# Nanobody variants against a Micrococcales cupin domain-containing protein

The target is a cupin domain-containing protein from Micrococcales.

Target sequence: MRQSTTNGPIDYRNDGEWGPAYLLRTDSLDLGVVRLRPGDLVDNHYHEHCDESFVVLEGECTLWTDMSRRSTMRQGEVYSCAPGERHCVVNESDADCRFVFIKSPPSPGDTIPDAWLPPRAADAG

Starting nanobody, numbered sequentially along the chain: EVQLVESGGGVVQPGGSLRLSCAASGFTFGEYVMYWYRQAAGIERELIASITSGGRTRYADSVKGRFTISRDNSENTMYLQMNSLRAEDTGLYYCVKGSSPGGFLVGTFKYIHWGQGTLVTVSS

Predicted structure:
Amino acid sequence: MRQSTTNGPIDYRNDGEWGPAYLLRTDSLDLGVVRLRPGDLVDNHYHEHCDESFVVLEGECTLWTDMSRRSTMRQGEVYSCAPGERHCVVNESDADCRFVFIKSPPSPGDTIPDAWLPPRAADAG
Amino acid sequence: EVQLVESGGGVVQPGGSLRLSCAASGFTFGEYVMYWYRQAAGIERELIASITSGGRTRYADSVKGRFTISRDNSENTMYLQMNSLRAEDTGLYYCVKGSSPGGFLVGTFKYIHWGQGTLVTVSS
Repeated sequence: MRQSTTNGPIDYRNDGEWGPAYLLRTDSLDLGVVRLRPGDLVDNHYHEHCDESFVVLEGECTLWTDMSRRSTMRQGEVYSCAPGERHCVVNESDADCRFVFIKSPPSPGDTIPDAWLPPRAADAG
Repeated sequence: EVQLVESGGGVVQPGGSLRLSCAASGFTFGEYVMYWYRQAAGIERELIASITSGGRTRYADSVKGRFTISRDNSENTMYLQMNSLRAEDTGLYYCVKGSSPGGFLVGTFKYIHWGQGTLVTVSS
């Protein structure tokens, strides 16, 4: 049995404060949590060999799929992107968003950027 | 301070070619995704090409096969080779810096930077 938590102190990648944090890494999956502050994003990318699933814990954020479809992910909702499906997650709200991500199977080096900016990010100026 | 300076725009006849340059400073250029956007009069800005820190490229369908994006990380410069130009390619072309460095997937809107643009006019 392995145990971790999405509650309490988490050492997020960016200075301990925001971005991803991996919580469980097994032979069958990687599982972690992402904190996005207002205006933070996970850049558009895809995986060749894994599904990536999301469960929103707190707040809400926007999921863009295939650089065209926009969905608002809300607390308790579950989303999944298949291999090859491009996805970009952006916090367009004025509060923090935290969500679990699950990649199954684990596939090192299988995060492939497909550079694209969501429309709101492109309105920076 | 991040600065992006586009150059190489001008007037060209249909079927002609131009090469745009974007000189970058104020950040570690080789670590960032870079973009070319264009804006025709009365239209929202359009992403036309992008290139990752590792050199992976993406193009809008409207320019695929005619335009080639490239970068020279030793010179902190990105390029756009535009061939077989058409009247609909007329517009202001912007260099854009992405929000996150290479090796990191996560960024923030506040750190996306835009150049001033260079004008391309395709007319007979």

All structures and binding outcomes described here are computed, not measured.

## S50G+R58S

The CDR2 double mutant S50G+R58S scores far below the starting design, which remains the parent. In the parent, Ser50 hydrogen-bonds to the backbone of target Ala115, while Arg58 lies against target Met67 and forms a salt bridge with Asp114. The edits remove both the hydroxyl and the positive charge, and the mutant cannot be placed reliably on the target. Either loss could be responsible.

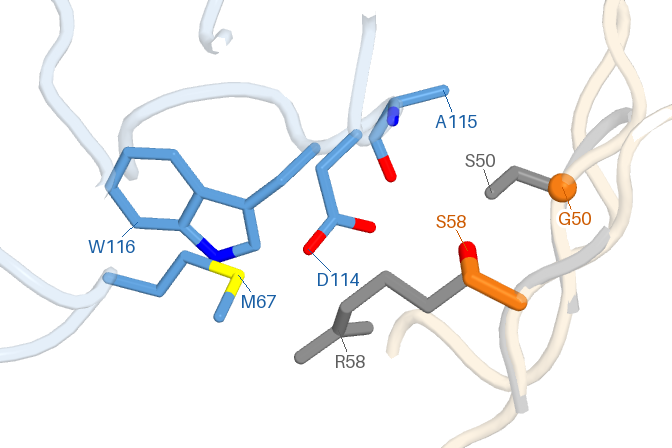
S50G+R58S laid onto the parent's pose, with old side chains in gray, new ones in orange, and target Met67, Asp114, Ala115 and Trp116 in blue. Here and below, any dashes link polar atoms that lie close in one sampled model; a bond that most other predictions lack is treated as absent in the text.

## S100G

S100G, in CDR3, is predicted to be strongly deleterious. The parent's Ser100 hydrogen-bonds to Asp43 in a target loop, whereas the mutant has no well-defined binding mode. Glycine offers the carboxylate no side-chain partner and also makes the backbone more flexible, and both effects may contribute.

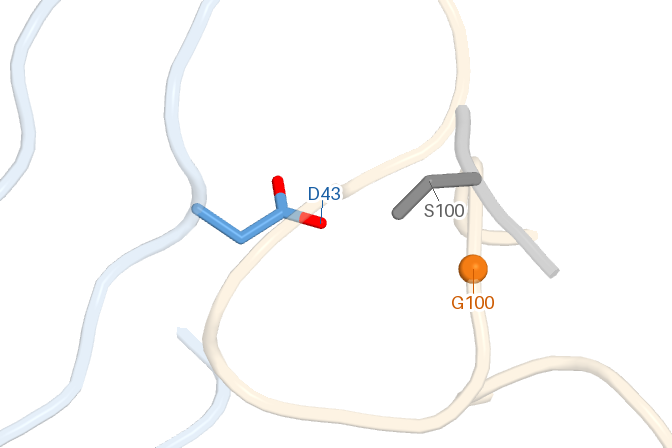
S100G superimposed on the parent's pose beside target Asp43.

## G107R

The CDR3 mutant G107R underperforms badly in silico. Gly107 of the parent forms a main-chain hydrogen bond with Leu41 in a target strand. Such pairing brings the two backbones close together, probably leaving little room for arginine, and no dependable complex emerges.

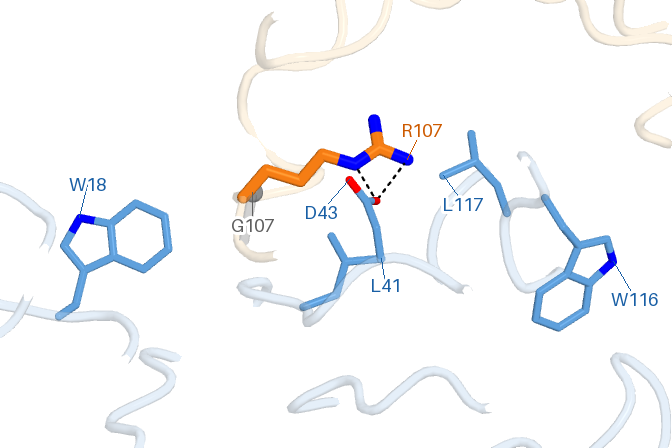
G107R with target Trp18, Leu41, Asp43, Trp116 and Leu117.

## L105Y

With L105Y, the nanobody is a much poorer predicted binder. Its Leu105, in CDR3, rests against target Val42, Asp43, His45 and Thr111 and makes a main-chain hydrogen bond with Asp43. The mutant's placement is uncertain, but a site that accommodates leucine may be unable to take a longer, rigid aromatic side chain.

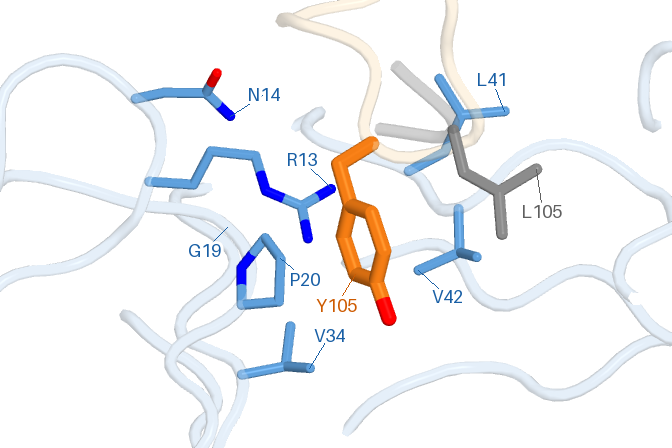
L105Y with target residues including Arg13, Pro20, Leu41 and Val42.

## S99V+I112M

S99V+I112M, both in CDR3, scores far below the parent. The binder's Ser99 only grazes target Leu41 and Asp43, while its Ile112 makes nonpolar contact with target Leu117 and Ala121. Valine adds branched bulk at the first site, and methionine puts a longer, flexible chain at the second. The mutant yields no trustworthy model, and the two effects cannot be separated.

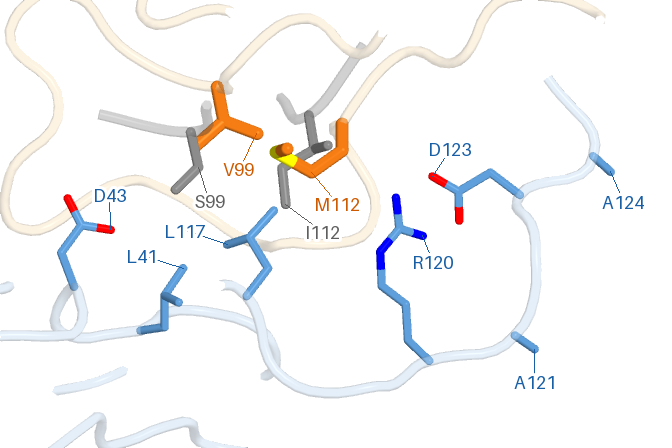
S99V+I112M with target residues including Leu41, Asp43, Leu117 and Ala121.

## V106K+I112L

The CDR3 pair V106K+I112L is predicted to be highly deleterious. In the parent, Val106 covers a largely nonpolar patch formed by target Trp18, Gly19 and Pro20, where a charged lysine would plausibly be unwelcome. Leucine at 112 stays hydrophobic but presents a different shape to target Leu117 and Ala121. Either edit may explain why the mutant finds no clear position on the target.

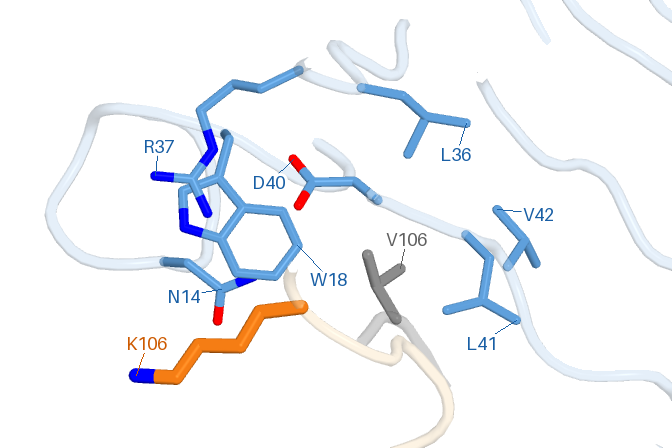
V106K laid onto the parent's pose, with target residues including Trp18, Asp40, Leu41 and Val42.

## G107D

G107D underperforms the parent by a wide margin in silico. The bound arrangement, which in the parent pairs Gly107 with the backbone of target Leu41, is no longer predicted with confidence. Since arginine and aspartate both fare badly here, the likely requirement is the small size or backbone freedom of glycine, whatever the charge of the replacement.

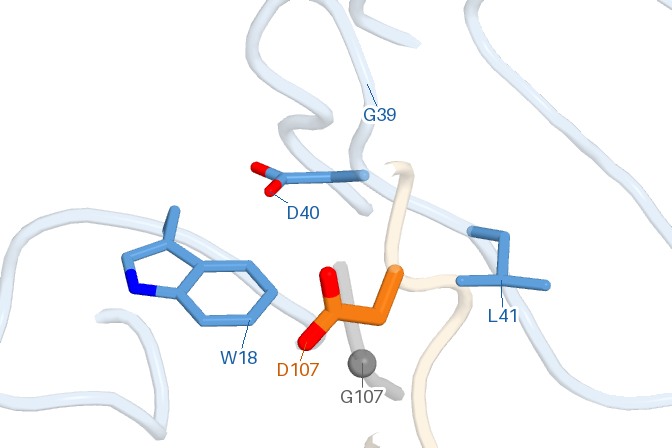
G107D overlaid on the parent's pose near target Trp18, Gly39, Asp40 and Leu41.

## I112V

I112V gives a far poorer predicted binder, with no reliable docking geometry. Valine keeps the branching of the binder's Ile112 but is one carbon shorter, so it may fail to fill the space against target Leu117 and Ala121. This sensitivity suggests that methionine and leucine at 112 could also have harmed the earlier double mutants.

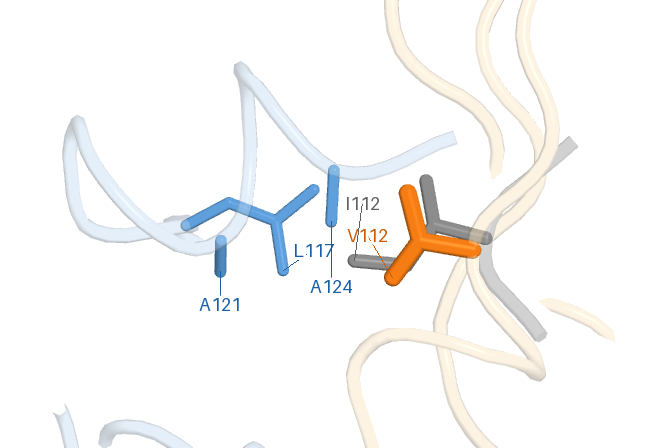
I112V with target Leu117, Ala121 and Ala124.

## F104S+F109L

The CDR3 mutant F104S+F109L scores above the starting design and becomes the parent. The binder's Phe104 lies against target Arg13, whereas serine gives up that contact and merely brushes Asp43. At binder position 109, leucine keeps the main-chain hydrogen bond to target Gly39 and the packing with Gly39, Leu41 and Val90, but no longer reaches Pro118, Arg120 or Ala121.

The aromatic rings thus appear dispensable. Lost contacts do not explain the gain, however, and neither edit can be credited alone.

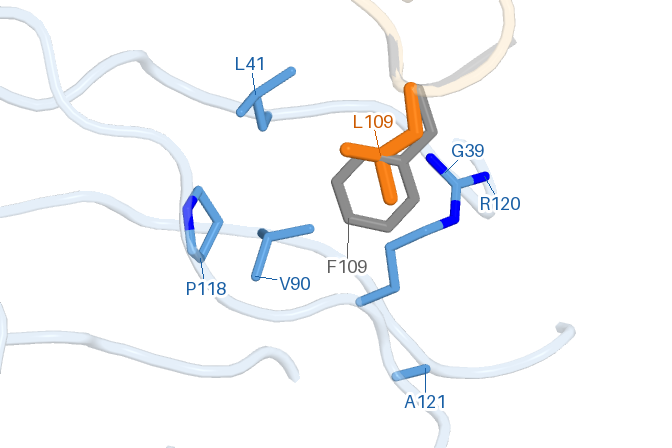
F109L with target Gly39, Leu41, Val90, Pro118, Arg120 and Ala121.

## Y35W+G107V

Against the new parent, Y35W+G107V is predicted to be severely deleterious, and its complex is poorly defined. Tyr35, in CDR1, sits against target Ala115, Trp116 and Leu117, where the larger tryptophan may not fit. Valine at binder position 107 could equally account for the result, given the other replacements of that glycine, so the effect of Y35W itself is unresolved.

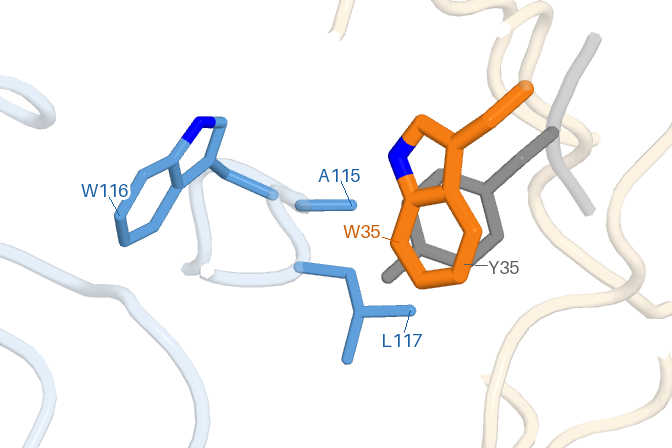
Y35W beside target Ala115, Trp116 and Leu117.

## S99A+L109S

S99A+L109S outperforms the parent in silico, and both edits are carried forward. In the parent, Ser99 now hydrogen-bonds to target Asp43; alanine trades this bond for nonpolar contact with Leu41. The binder's Ser109 gives up the leucine's packing on target Gly39, Leu41 and Val90, but keeps the main-chain bond to Gly39, adds a side-chain hydrogen bond to that residue's backbone and touches Ala121.

Elsewhere, binder Ile112 gains contact with target Ala121, and binder Trp114 with target Gly125. Small side chains may let CDR3 settle more closely along the target strand, although the share of each edit is unknown.

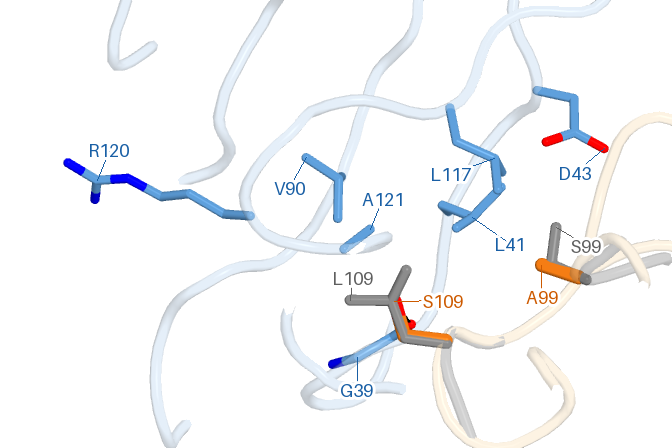
S99A+L109S with target residues including Gly39, Leu41, Asp43, Val90 and Ala121.

## V33A

The CDR1 edit V33A is predicted to be beneficial and joins the parent. Valine and alanine alike make only marginal contact with target Ala115. In the mutant, however, binder Thr52 comes to rest on Ala115, so the smaller side chain may allow CDR2 to approach. Binder Arg58 also ends up near target Arg86, a potentially repulsive pairing that seems to be tolerated.

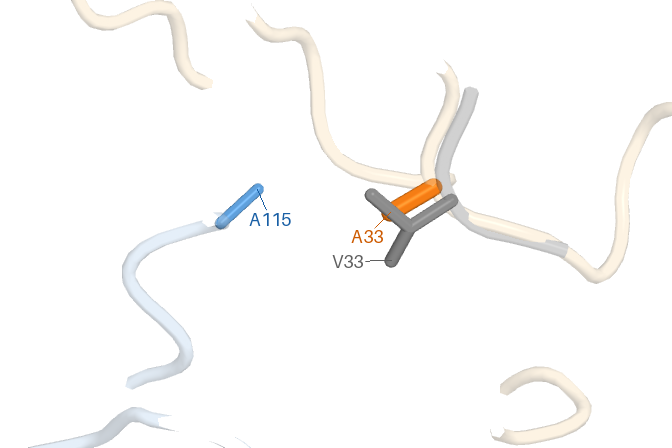
V33A next to target Ala115.

## T108Y

T108Y, in CDR3, scores far below the parent. The binder's Thr108 lies against target Asp40 and hydrogen-bonds both to it and to the backbone of Gly39. Tyrosine also has a hydroxyl, but carries it much farther from the main chain, probably beyond these partners. No convincing bound structure is obtained.

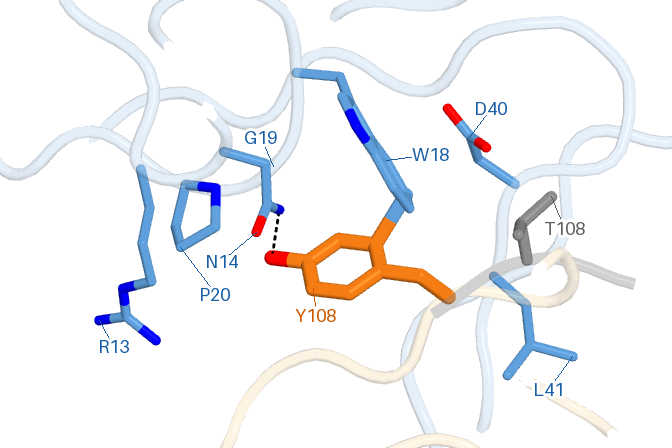
T108Y with target residues including Arg13, Trp18, Asp40 and Leu41.

## L105I

L105I is predicted to be neutral, so the parent keeps leucine. Isoleucine preserves the packing on target Val42, His45 and Thr111 and the main-chain bond to Asp43. Binder Ser109 gains contact with target Ala121, while framework Tyr37 loses contact with target Ala122. Taken with L105Y, this suggests that size and aliphatic character matter more here than the position of the branch.

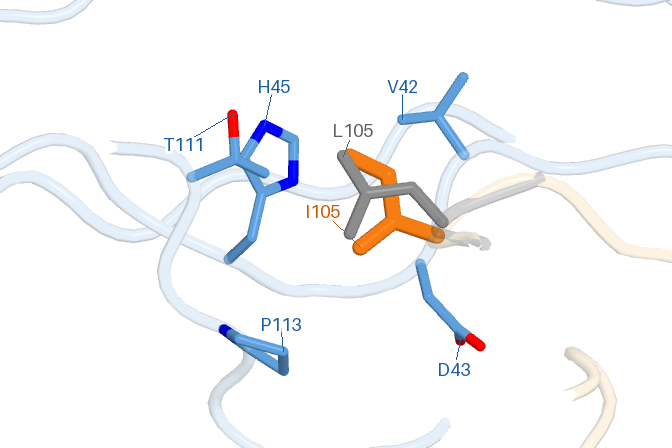
L105I with target Val42, Asp43, His45, Thr111 and Pro113.

## Y111D

The CDR3 mutant Y111D is a better predicted binder and replaces the parent. Neither tyrosine nor aspartate at this position touches the target consistently. Binder Leu105 gains packing on target Asp43, while binder Thr108 loses its hydrogen bond to the backbone of target Gly39. These shifts do not readily explain the gain, which may be an indirect effect of loop shape or charge.

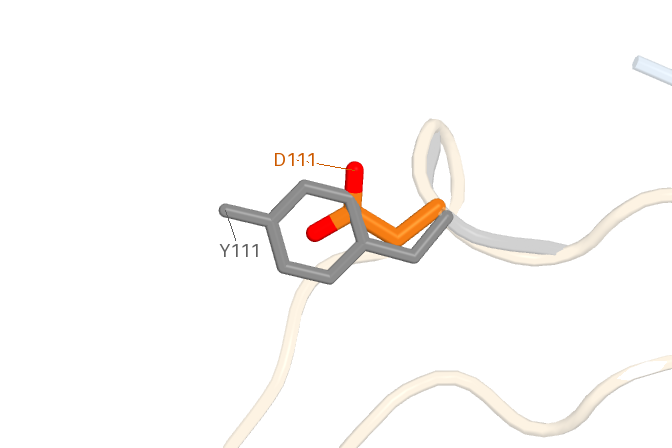
Y111D, with no target residue near enough to be drawn.

## S100R+L105R

S100R+L105R underperforms heavily in silico and is not retained. Binder Arg100 replaces the serine's hydrogen bond to target Asp43 with packing and a salt bridge. Binder Arg105 keeps the main-chain bond to Asp43 and the contact with Thr111, and adds a hydrogen bond to target Tyr22. However, it loses the packing on Val42, Asp43 and His45 and brings its charge close to target Lys103.

Binder Val106 gains contact with target Gly19, but Ala99, Thr108 and Ser109 lose their packing on target Leu41, Asp40 and Gly39, respectively. Charge repulsion and a looser fit along the strand probably outweigh the new polar bonds, though neither arginine is tested alone.

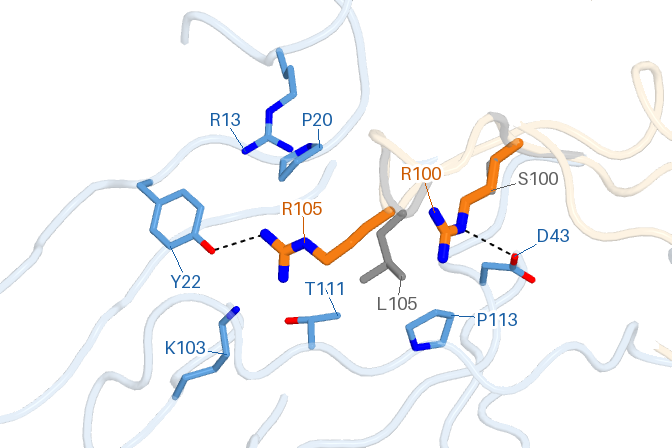
S100R+L105R with target residues including Tyr22, Asp43, Lys103 and Thr111.

## V33A+S99A+F104S+F109S+Y111D

The best design of the series combines V33A+S99A+F104S+F109S+Y111D. It scores far above the starting nanobody, and its interface is modelled with confidence.

Final sequence: EVQLVESGGGVVQPGGSLRLSCAASGFTFGEYAMYWYRQAAGIERELIASITSGGRTRYADSVKGRFTISRDNSENTMYLQMNSLRAEDTGLYYCVKGASPGGSLVGTSKDIHWGQGTLVTVSS

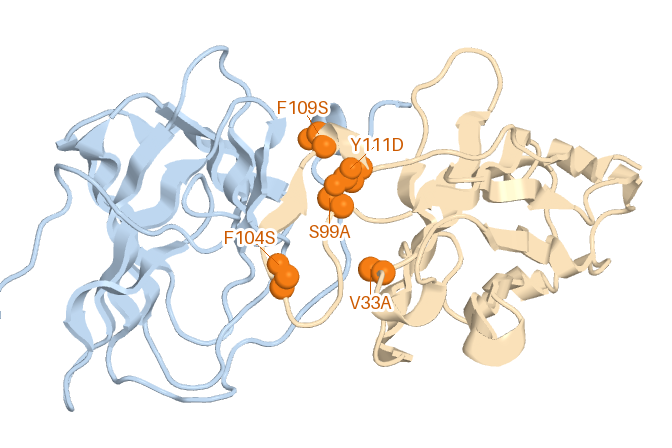
The whole final complex, with the target in pale blue, the binder in pale orange and the side chains that differ from the start as orange spheres.

## What the predictions favor for this target

The predictions favor a CDR3 that runs closely along target Gly39 to Asp43, held by main-chain hydrogen bonds from binder positions 105, 107 and 109. The preferred binder residues are leucine or isoleucine at 105, glycine at 107, and the short hydroxyl-bearing Ser100 and Thr108 opposite target Asp43 and Asp40. Binder Ile112 suits target Leu117 and Ala121, where even valine is a poor substitute.

Evidence from paired edits is less direct, but it supports keeping binder Val106 against target Trp18 and Pro20, and binder Tyr35, Ser50 and Arg58 against the target loop from Asp114 to Leu117. Alanine at binder position 33 and aspartate at 111 are each favored individually, while small residues at 99, 104 and 109 are favored in the combinations tried.

The edits to avoid are those that add a side chain at 107, put tyrosine at 105 or 108, shorten Ile112, remove the hydroxyl at 100, or introduce arginines at 100 and 105 together. Overall, predicted binding appears to depend more on a close fit of compact side chains than on added bulk.